# A minibinder for ribosomal RNA large subunit methyltransferase H

Ribosomal RNA large subunit methyltransferase H is a bacterial enzyme that methylates 23S ribosomal RNA. The site studied here was formed by a helix near the start of the target chain, another near its end, and the adjoining loops.

Target sequence: MLKITILAVGKLKKEYYKKAFDEYLKMIAPYASVKIEELAPEPFYDNSDKEKIKEKESLKIIKYLDKFPQTKVIVLDEGGKEFQSKMFSQFLFKNETEHIIFVIGGTLGFGREIFNYKNAIRISLSQMTFPHEMVRVILVEQIYRTIAINKNKSYHY

Starting binder, 73 residues: GDSEEDAAAFAAIMESMIDAAKKGNPDEEDKEELKELFRLLFRNAAARNGDDPDVVEEARKFYERVERELDDS

Predicted starting complex, target first:
Amino acid sequence: MLKITILAVGKLKKEYYKKAFDEYLKMIAPYASVKIEELAPEPFYDNSDKEKIKEKESLKIIKYLDKFPQTKVIVLDEGGKEFQSKMFSQFLFKNETEHIIFVIGGTLGFGREIFNYKNAIRISLSQMTFPHEMVRVILVEQIYRTIAINKNKSYHY
Amino acid sequence: GDSEEDAAAFAAIMESMIDAAKKGNPDEEDKEELKELFRLLFRNAAARNGDDPDVVEEARKFYERVERELDDS
């Protein structure tokens, strides 16, 4: 069974995002094992060095990723290559992928360390900037729709 | 088929989000954020189905209903 890890900095706080996220997870569950890993965000205040905060958060992410050196890593970043559903199909189903880690950053985004991480593919889910909690909902919606398309593709061919 | 399953799943999620939002006493920023998310999800559904007219029309009707329900909150 395909294993999906969603590695995110911070937690879902708004109930409507939690509800949507949980419902999509239920619909994914027959087809894939989904694990949610939430890393504590770095606290920052007025006059905090934002670049240092982004660096610290990215190093926490890299520390987690280093435990899985052979795993495909997809970094969701607004500056990444624009993504379409058929690319998710290739990520999830091509080459007998066993485990994928999707990475969602904190509110400040990523430090440069994550962009140089080996085996990471950098992707934008949309040309528009979204709140980080919304990105989680969009991600699981895209995962579910990709699974549904792949399932129905068998019926079309 | 897949458009019927997709539409039913989508509708269930949208109802759950609307119900949760109404219970959370959303402010205007929350309402606008939700409308934008729904608009994106509807657009993605239409594009994924090759802009099938039935999918597009169903999504439009759902979005209009969502706007009314959030505006009434």

All structures and binding effects described here were computed estimates and would need confirming by experiment.

Helices 1 and 2 of the binder faced the target. At each step, a script edited the binder and compared the variant with the incumbent, the best design up to that point. Edits were carried forward only if the variant came out ahead.

## Helix 2 and the surrounding contacts

Step 1 changed Leu34 to Trp and Glu36 to Gln, and the variant likely lost to the starting design on predicted binding. Leu34 had rested against target Tyr16, while Glu36 only grazed target Met128. The variant could not be placed reliably on the target, so its contacts were unknown. Tryptophan may have been too bulky beside Tyr16, but the loss of charge at position 36 could also have mattered.

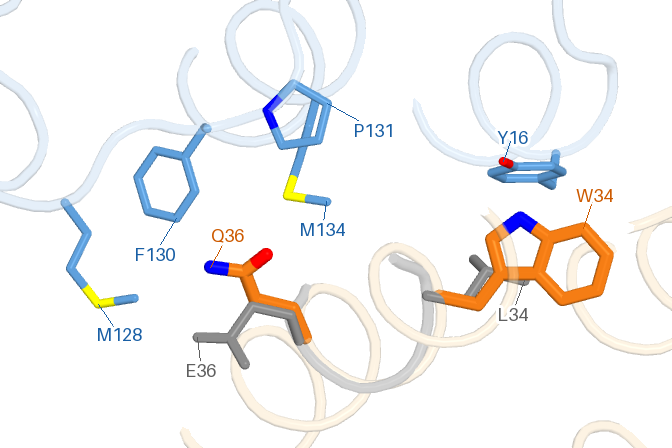
Leu34 to Trp and Glu36 to Gln near target Tyr16, Met128 and Met134, with old side chains in gray, new ones in orange and target residues in blue. The close-ups each come from a single predicted structure, whose polar contacts are dashed; some don't hold up in repeat predictions, and the text doesn't count them.

Step 2 combined Asp30 to Phe, Leu34 to Met, Leu41 to Tyr and Arg48 to Ile, and modelled binding was much looser than the incumbent's. Asp30 had formed a salt bridge with target Lys14 and a hydrogen bond to target Tyr16, neither of which a phenylalanine side chain can make. The two leucines had packed on target Tyr16 and Glu141, and Arg48 on target Arg145 and Ile149. No dependable pose emerged, and the edits could not be judged separately.

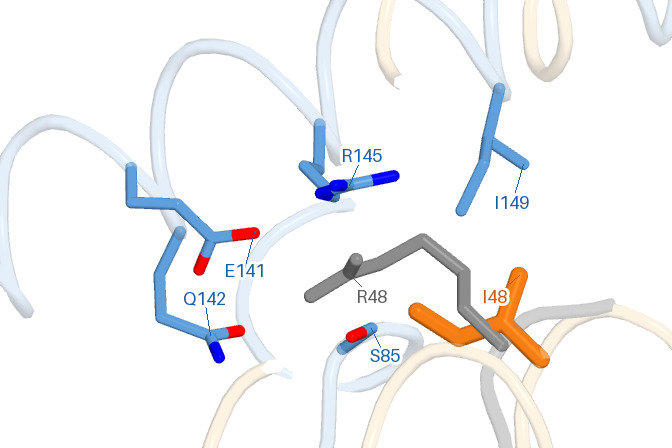
Arg48 to Ile, overlaid on the incumbent's pose, with target Gln142, Arg145 and Ile149.

In step 3, Ala9 to Phe and Leu37 to Met lowered the predicted affinity. Ala9, on helix 1, had touched target Met27. Leu37 had sat among target Tyr17, Met134 and Ile138, a hydrophobic patch that might suit branched leucine better than flexible methionine. That remained a guess, since two residues changed and the variant's placement was uncertain.

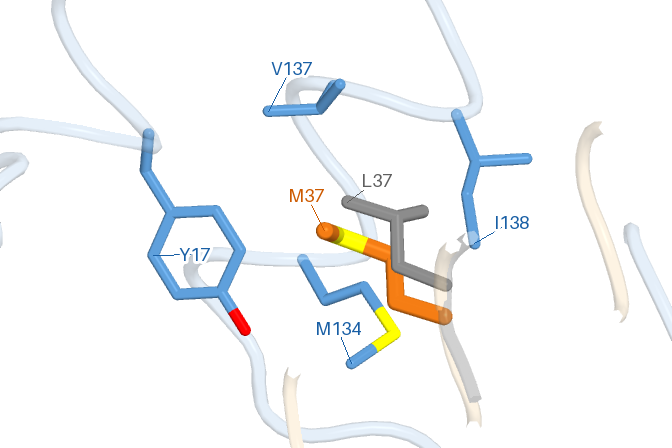
Leu37 to Met, overlaid on the incumbent's pose, with target Tyr17, Met134, Val137 and Ile138.

Step 4 changed Arg48 to Phe, which was expected to beat the incumbent on binding. The arginine had hydrogen-bonded to target Gln142, but it also held a positive charge close to target Arg145. Phenylalanine gave up the hydrogen bond, kept the packing on Arg145 and Ile149, and reached target Ala148. Binder Asn44 also settled against target Glu141. Trading charge repulsion for a ring that could lie along the arginine probably explained the gain, and Phe48 was carried forward.

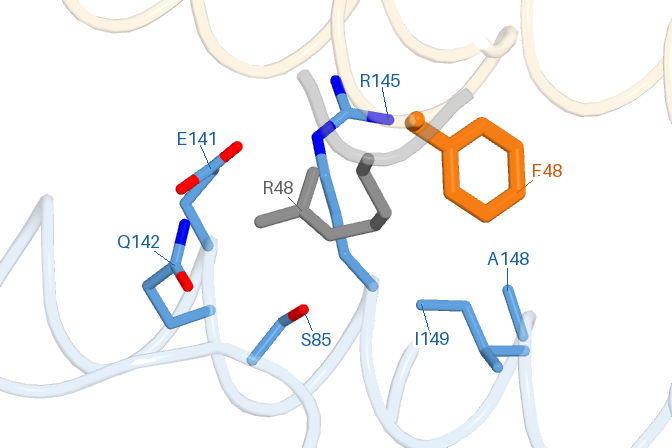
Arg48 to Phe beside target Gln142, Arg145, Ala148 and Ile149.

Step 5, Glu33 to Tyr, was predicted to bind far more loosely than the new incumbent. In the starting model, Glu33 had paired with target Lys14, hydrogen-bonded to target Tyr17 and packed on target Pro131 and Met134. Tyrosine retained only Pro131, and the binder shifted. Binder Phe10 met target Tyr155 and binder Asp30 gained contacts, but binder Ile13 left target Ala20 and binder Asn44 left target Glu141. A large neutral ring appeared to fit this polar spot poorly.

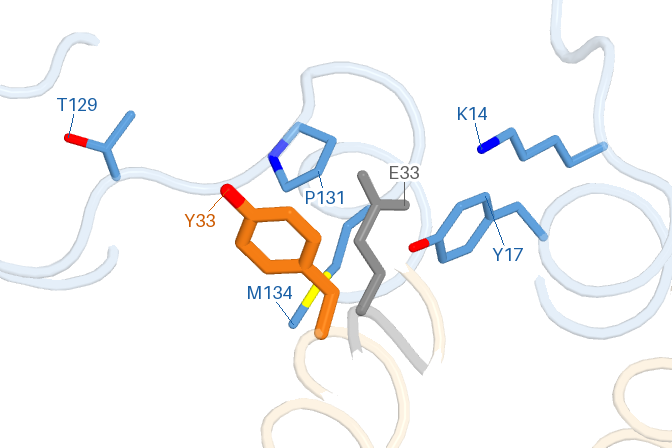
Glu33 to Tyr among target Lys14, Tyr17, Pro131 and Met134.

With Glu33 to Ile in step 6, predicted affinity fell sharply, and no trustworthy pose was found. Isoleucine is smaller than tyrosine, so bulk alone was an unlikely explanation for both results. Each replacement had removed a negative charge near target Lys14, suggesting that the position favored an acid.

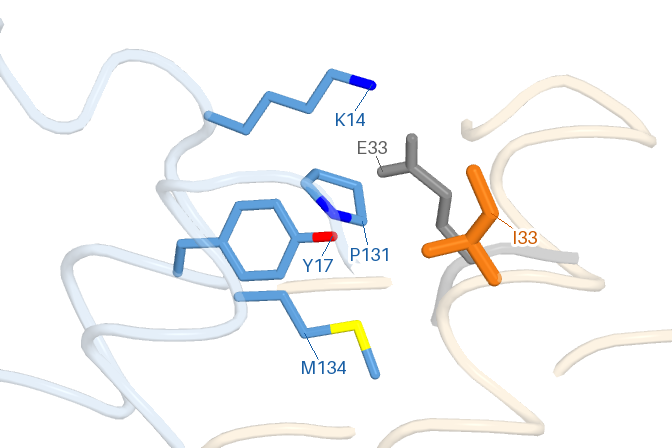
Glu33 to Ile with target Lys14, Tyr17, Pro131 and Met134.

## Helix 1 and the surface around target Tyr24

Step 7 paired Ala9 to Phe with Glu67 to Leu, and the variant won on computed binding by a wide margin. Where alanine had reached only target Met27, the ring spread across target Glu23, Tyr24, Met27 and Tyr144, while binder Ile13 lost touch with Met27. Position 67, on helix 3, had no lasting contact with the target before or after. Filling the largely hydrophobic patch was the more plausible cause, though an indirect effect of Leu67 was not excluded. The result also cast suspicion on Met37 in step 3, which had included the same Phe9. Both Phe9 and Leu67 joined the incumbent.

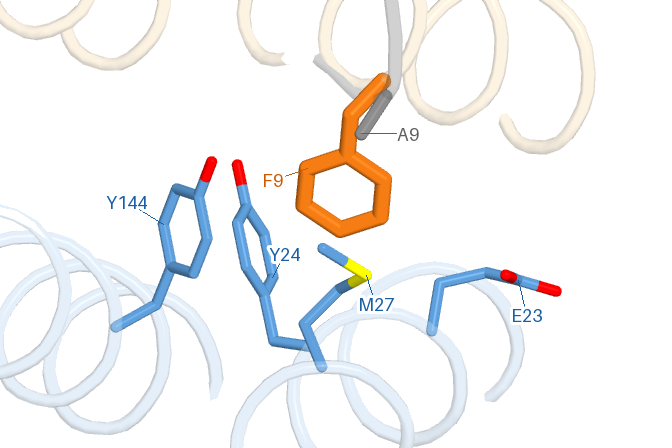
Ala9 to Phe with target Glu23, Tyr24, Met27 and Tyr144.

Step 8 brought Asp2 to Arg, Phe9 to Met, Ala21 to Ser and Leu40 to Phe, and predicted binding was much weaker than the incumbent's. Met9 held only target Met27, giving up the rest of the ring's patch. The other edited positions kept their partners on the target: residue 2 brushed Asn152, residue 21 lay on Tyr16, and residue 40 on Phe130 and Ile138. Binder Ile13 regained target Met27, and binder Asp30 hydrogen-bonded to target Tyr16. The missing ring was the clearest loss, although this step did not isolate it.

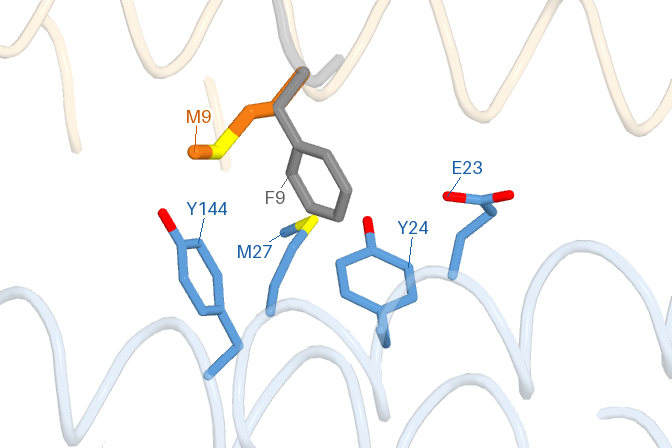
Phe9 to Met with target Glu23, Tyr24, Met27 and Tyr144.

Ile13 to Ala, in step 9, greatly reduced the modelled affinity. Isoleucine had packed on target Glu23 and Tyr24, whereas alanine reached only Glu23. The binder moved, and its Phe9 slid off both residues toward target Lys26. Binder Asp6 also lost a salt bridge it had by then formed with target Arg145. New contacts from binder Ala20 and Asp30 did not compensate. Position 13 seemed to need enough bulk to keep helix 1 seated.

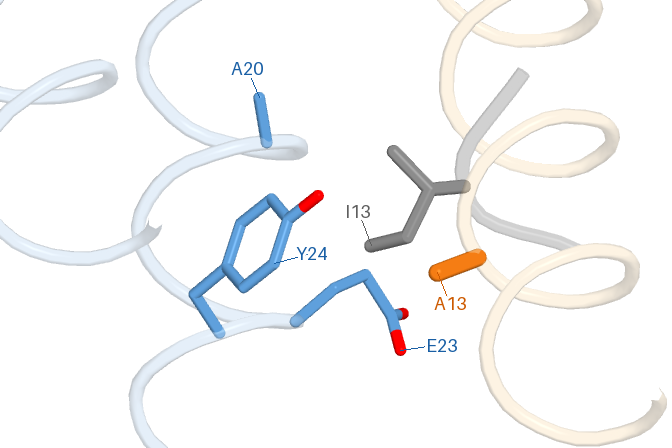
Ile13 to Ala with target Ala20, Glu23 and Tyr24.

In step 10, Asp6 to Glu likely lost to the incumbent on predicted binding. Glutamate preserved both the hydrogen bond to target Tyr144 and the salt bridge with target Arg145, and it added packing on Tyr144. Farther along helix 1, binder Ala21 left target Tyr16. The local contacts did not explain the outcome, though the longer side chain may have nudged the helix or cost more to hold still.

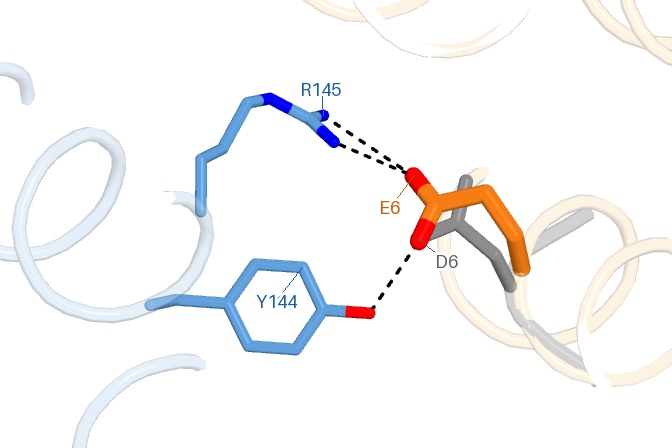
Asp6 to Glu beside target Tyr144 and Arg145.

Step 11 made Ala12 to Lys, Ile13 to Val, Glu33 to Asp and Asn44 to Ser, and binding was expected to be tighter than the incumbent's. Lys12 formed a salt bridge with target Glu23, where alanine had made no stable contact. Val13 kept target Glu23 and Tyr24 and added target Ala20. Asp33 stayed on target Pro131 and retained the negative charge but lost the hydrogen bond to target Tyr17, suggesting that this bond was dispensable. Ser44 gave up asparagine's packing on target Glu141, kept the hydrogen bond to it, and made another to target Arg145. No single edit could be credited, and all four were carried forward.

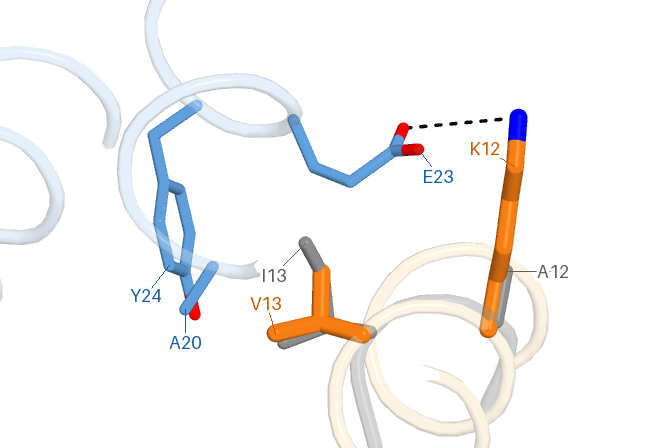
Ala12 to Lys and Ile13 to Val with target Ala20, Glu23 and Tyr24.

## The binder's N-terminus and the contacts near target Arg145

In step 12, Asp2 to Glu with Val66 to Thr decreased the computed affinity. Glu2, in the N-terminal loop, reached target Asn152, which Asp2 no longer touched consistently. Position 66 remained off the interface. Meanwhile, binder Ala21 left target Tyr16, and binder Ser44 lost its hydrogen bond to target Arg145. These losses may have outweighed a peripheral contact, but it was unclear which edit caused them.

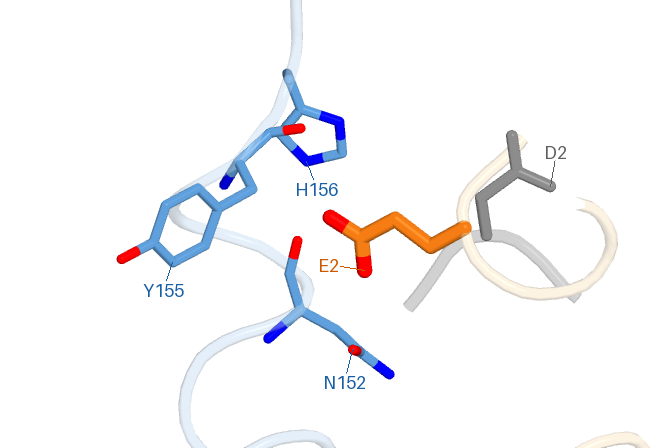
Asp2 to Glu near target Asn152, Tyr155 and His156.

Step 13 set Asp2 to Glu alongside Asp6 to Glu, and the pair trailed the incumbent on modelled binding. Glu2 only skimmed target Lys151, Asn152 and Tyr155. Glu6 again kept the polar links to target Tyr144 and Arg145 while leaning on the tyrosine. The contacts offered no clear cause, but the outcome agreed with step 10.

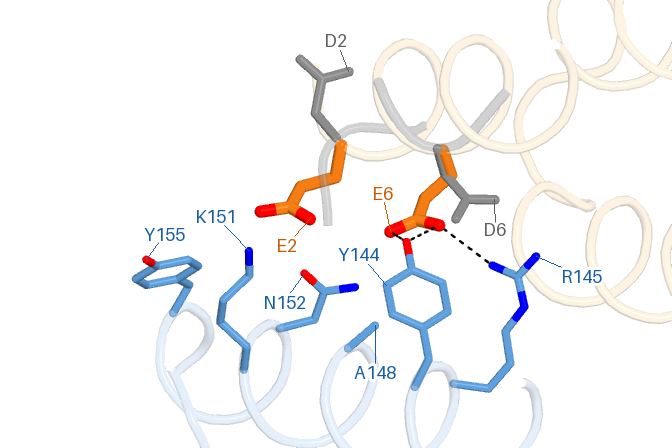
Asp2 to Glu and Asp6 to Glu with target Tyr144, Arg145, Lys151, Asn152 and Tyr155.

Step 14 introduced Val13 to Ile, Met17 to Tyr, Leu41 to Arg and Phe48 to Trp, and the variant was expected to bind far more loosely. Its position on the target could not be established. Ile13 had served in earlier incumbents, making it the least likely culprit. Binder Tyr17 enlarged a residue that had lain against target Tyr16 and Ala20, and Trp48 enlarged the ring beside target Arg145. Arg41 put a charge where leucine had packed on target Glu141. Crowding was plausible but unproven.

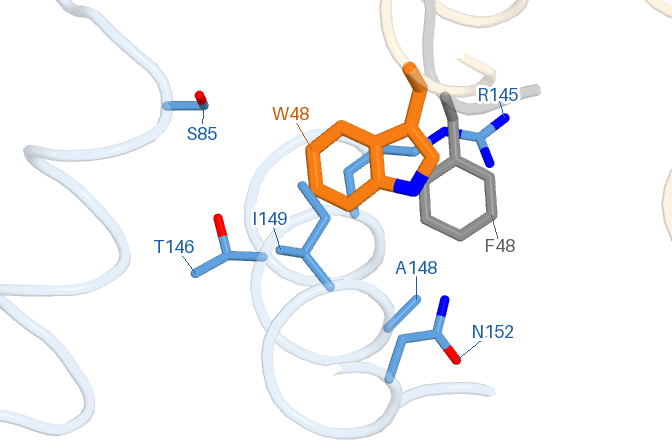
Phe48 to Trp, overlaid on the incumbent's pose, with target Arg145, Ala148, Ile149 and Asn152.

Step 15 comprised Gly1 to Ser, Asp6 to Gln, Phe9 to Leu and Val56 to Leu, and predicted affinity went down. Neutral Gln6 still hydrogen-bonded to target Tyr144 and packed on it, but the salt bridge with target Arg145 was gone. Leu9 covered target Tyr24, Met27 and Tyr144 without reaching Glu23. Positions 1 and 56 stayed clear of the target. Either the lost charge or the smaller hydrophobic side chain could have been responsible.

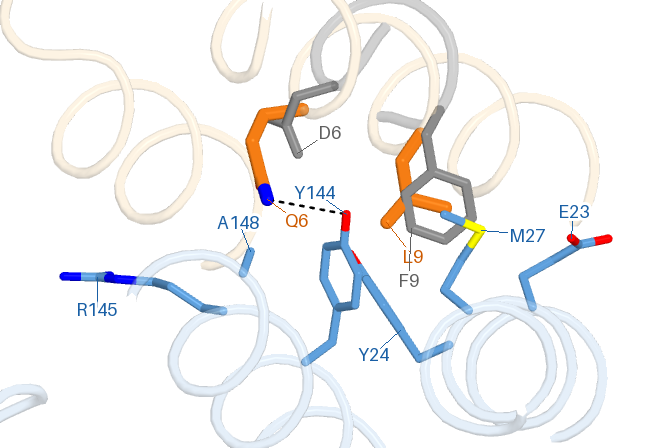
Asp6 to Gln and Phe9 to Leu with target Glu23, Tyr24, Met27, Tyr144 and Arg145.

In step 16, Asp6 to Thr, Phe9 to Tyr, Leu34 to Thr and Phe48 to Tyr lost heavily to the incumbent on computed binding. The model gave no reliable pose. Thr6 removed the charge facing target Arg145, and Thr34 offered target Tyr16 a shorter, more polar partner. Both tyrosines added hydroxyl groups to packed rings, which is costly if the hydroxyl is buried without a hydrogen bond. Their separate effects were unknown.

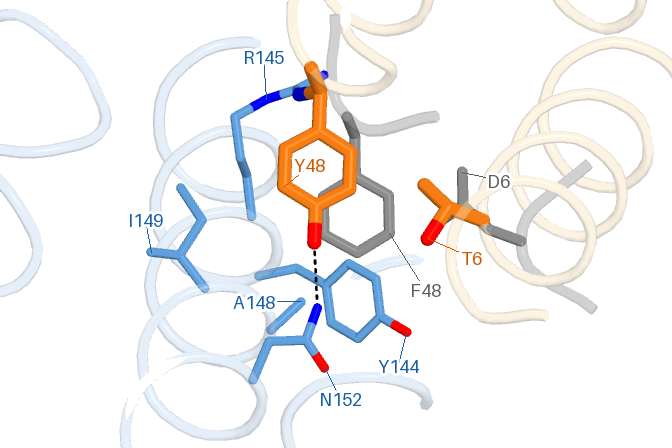
Asp6 to Thr and Phe48 to Tyr with target Tyr144, Arg145, Ala148 and Ile149.

Step 17, Asp6 to His with Glu36 to Asp, was predicted to bind more loosely than the incumbent. Like glutamine, histidine hydrogen-bonded to target Tyr144 and rested on it without pairing with target Arg145. Glu36 had by then packed on target Met128, Phe130 and Met134, which the shorter aspartate hardly reached. Binder Met17 also left target Tyr16, and binder Ser44 lost its bond to Arg145. Both edits thinned the interface, so either may have contributed.

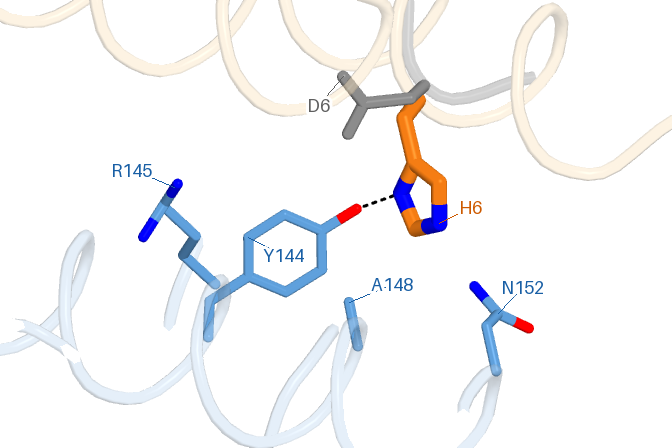
Asp6 to His with target Tyr144, Arg145, Ala148 and Asn152.

## The interface as a whole

The best design was the step 11 variant, which differed from the start by Phe9, Lys12, Val13, Asp33, Ser44, Phe48 and Leu67. It was predicted to bind far better than the starting design, and its interface was modelled with confidence.

Final binder: GDSEEDAAFFAKVMESMIDAAKKGNPDEEDKEDLKELFRLLFRSAAAFNGDDPDVVEEARKFYERVLRELDDS

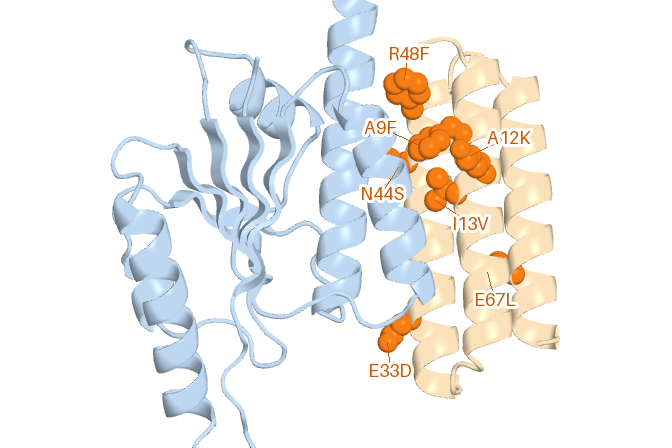
The final complex, with the target in pale blue, the binder in pale orange and the side chains that differ from the start as orange spheres.

The predictions favored a phenylalanine on each of the binder's contacting helices: Phe9 over target Tyr24, Met27 and Tyr144, and Phe48 against target Arg145, Ala148 and Ile149. Only the gain from Phe48 was shown in isolation. Position 13 suited a branched hydrophobic residue, valine or isoleucine. The best design also kept binder Met17 and leucines 34, 37, 40 and 41, although none was tested alone.

Around this packing, the models favored complementary polar groups. Binder Asp6 faced target Tyr144 and Arg145, and acids at binder positions 30 and 33 lay near target Lys14. Binder Lys12 opposite target Glu23, and Ser44 bridging target Glu141 and Arg145, were supported only as part of a group of edits.

The clearest things to avoid, on these predictions, were arginine at position 48, tyrosine or isoleucine at 33, alanine at 13, and lengthening Asp6 to glutamate.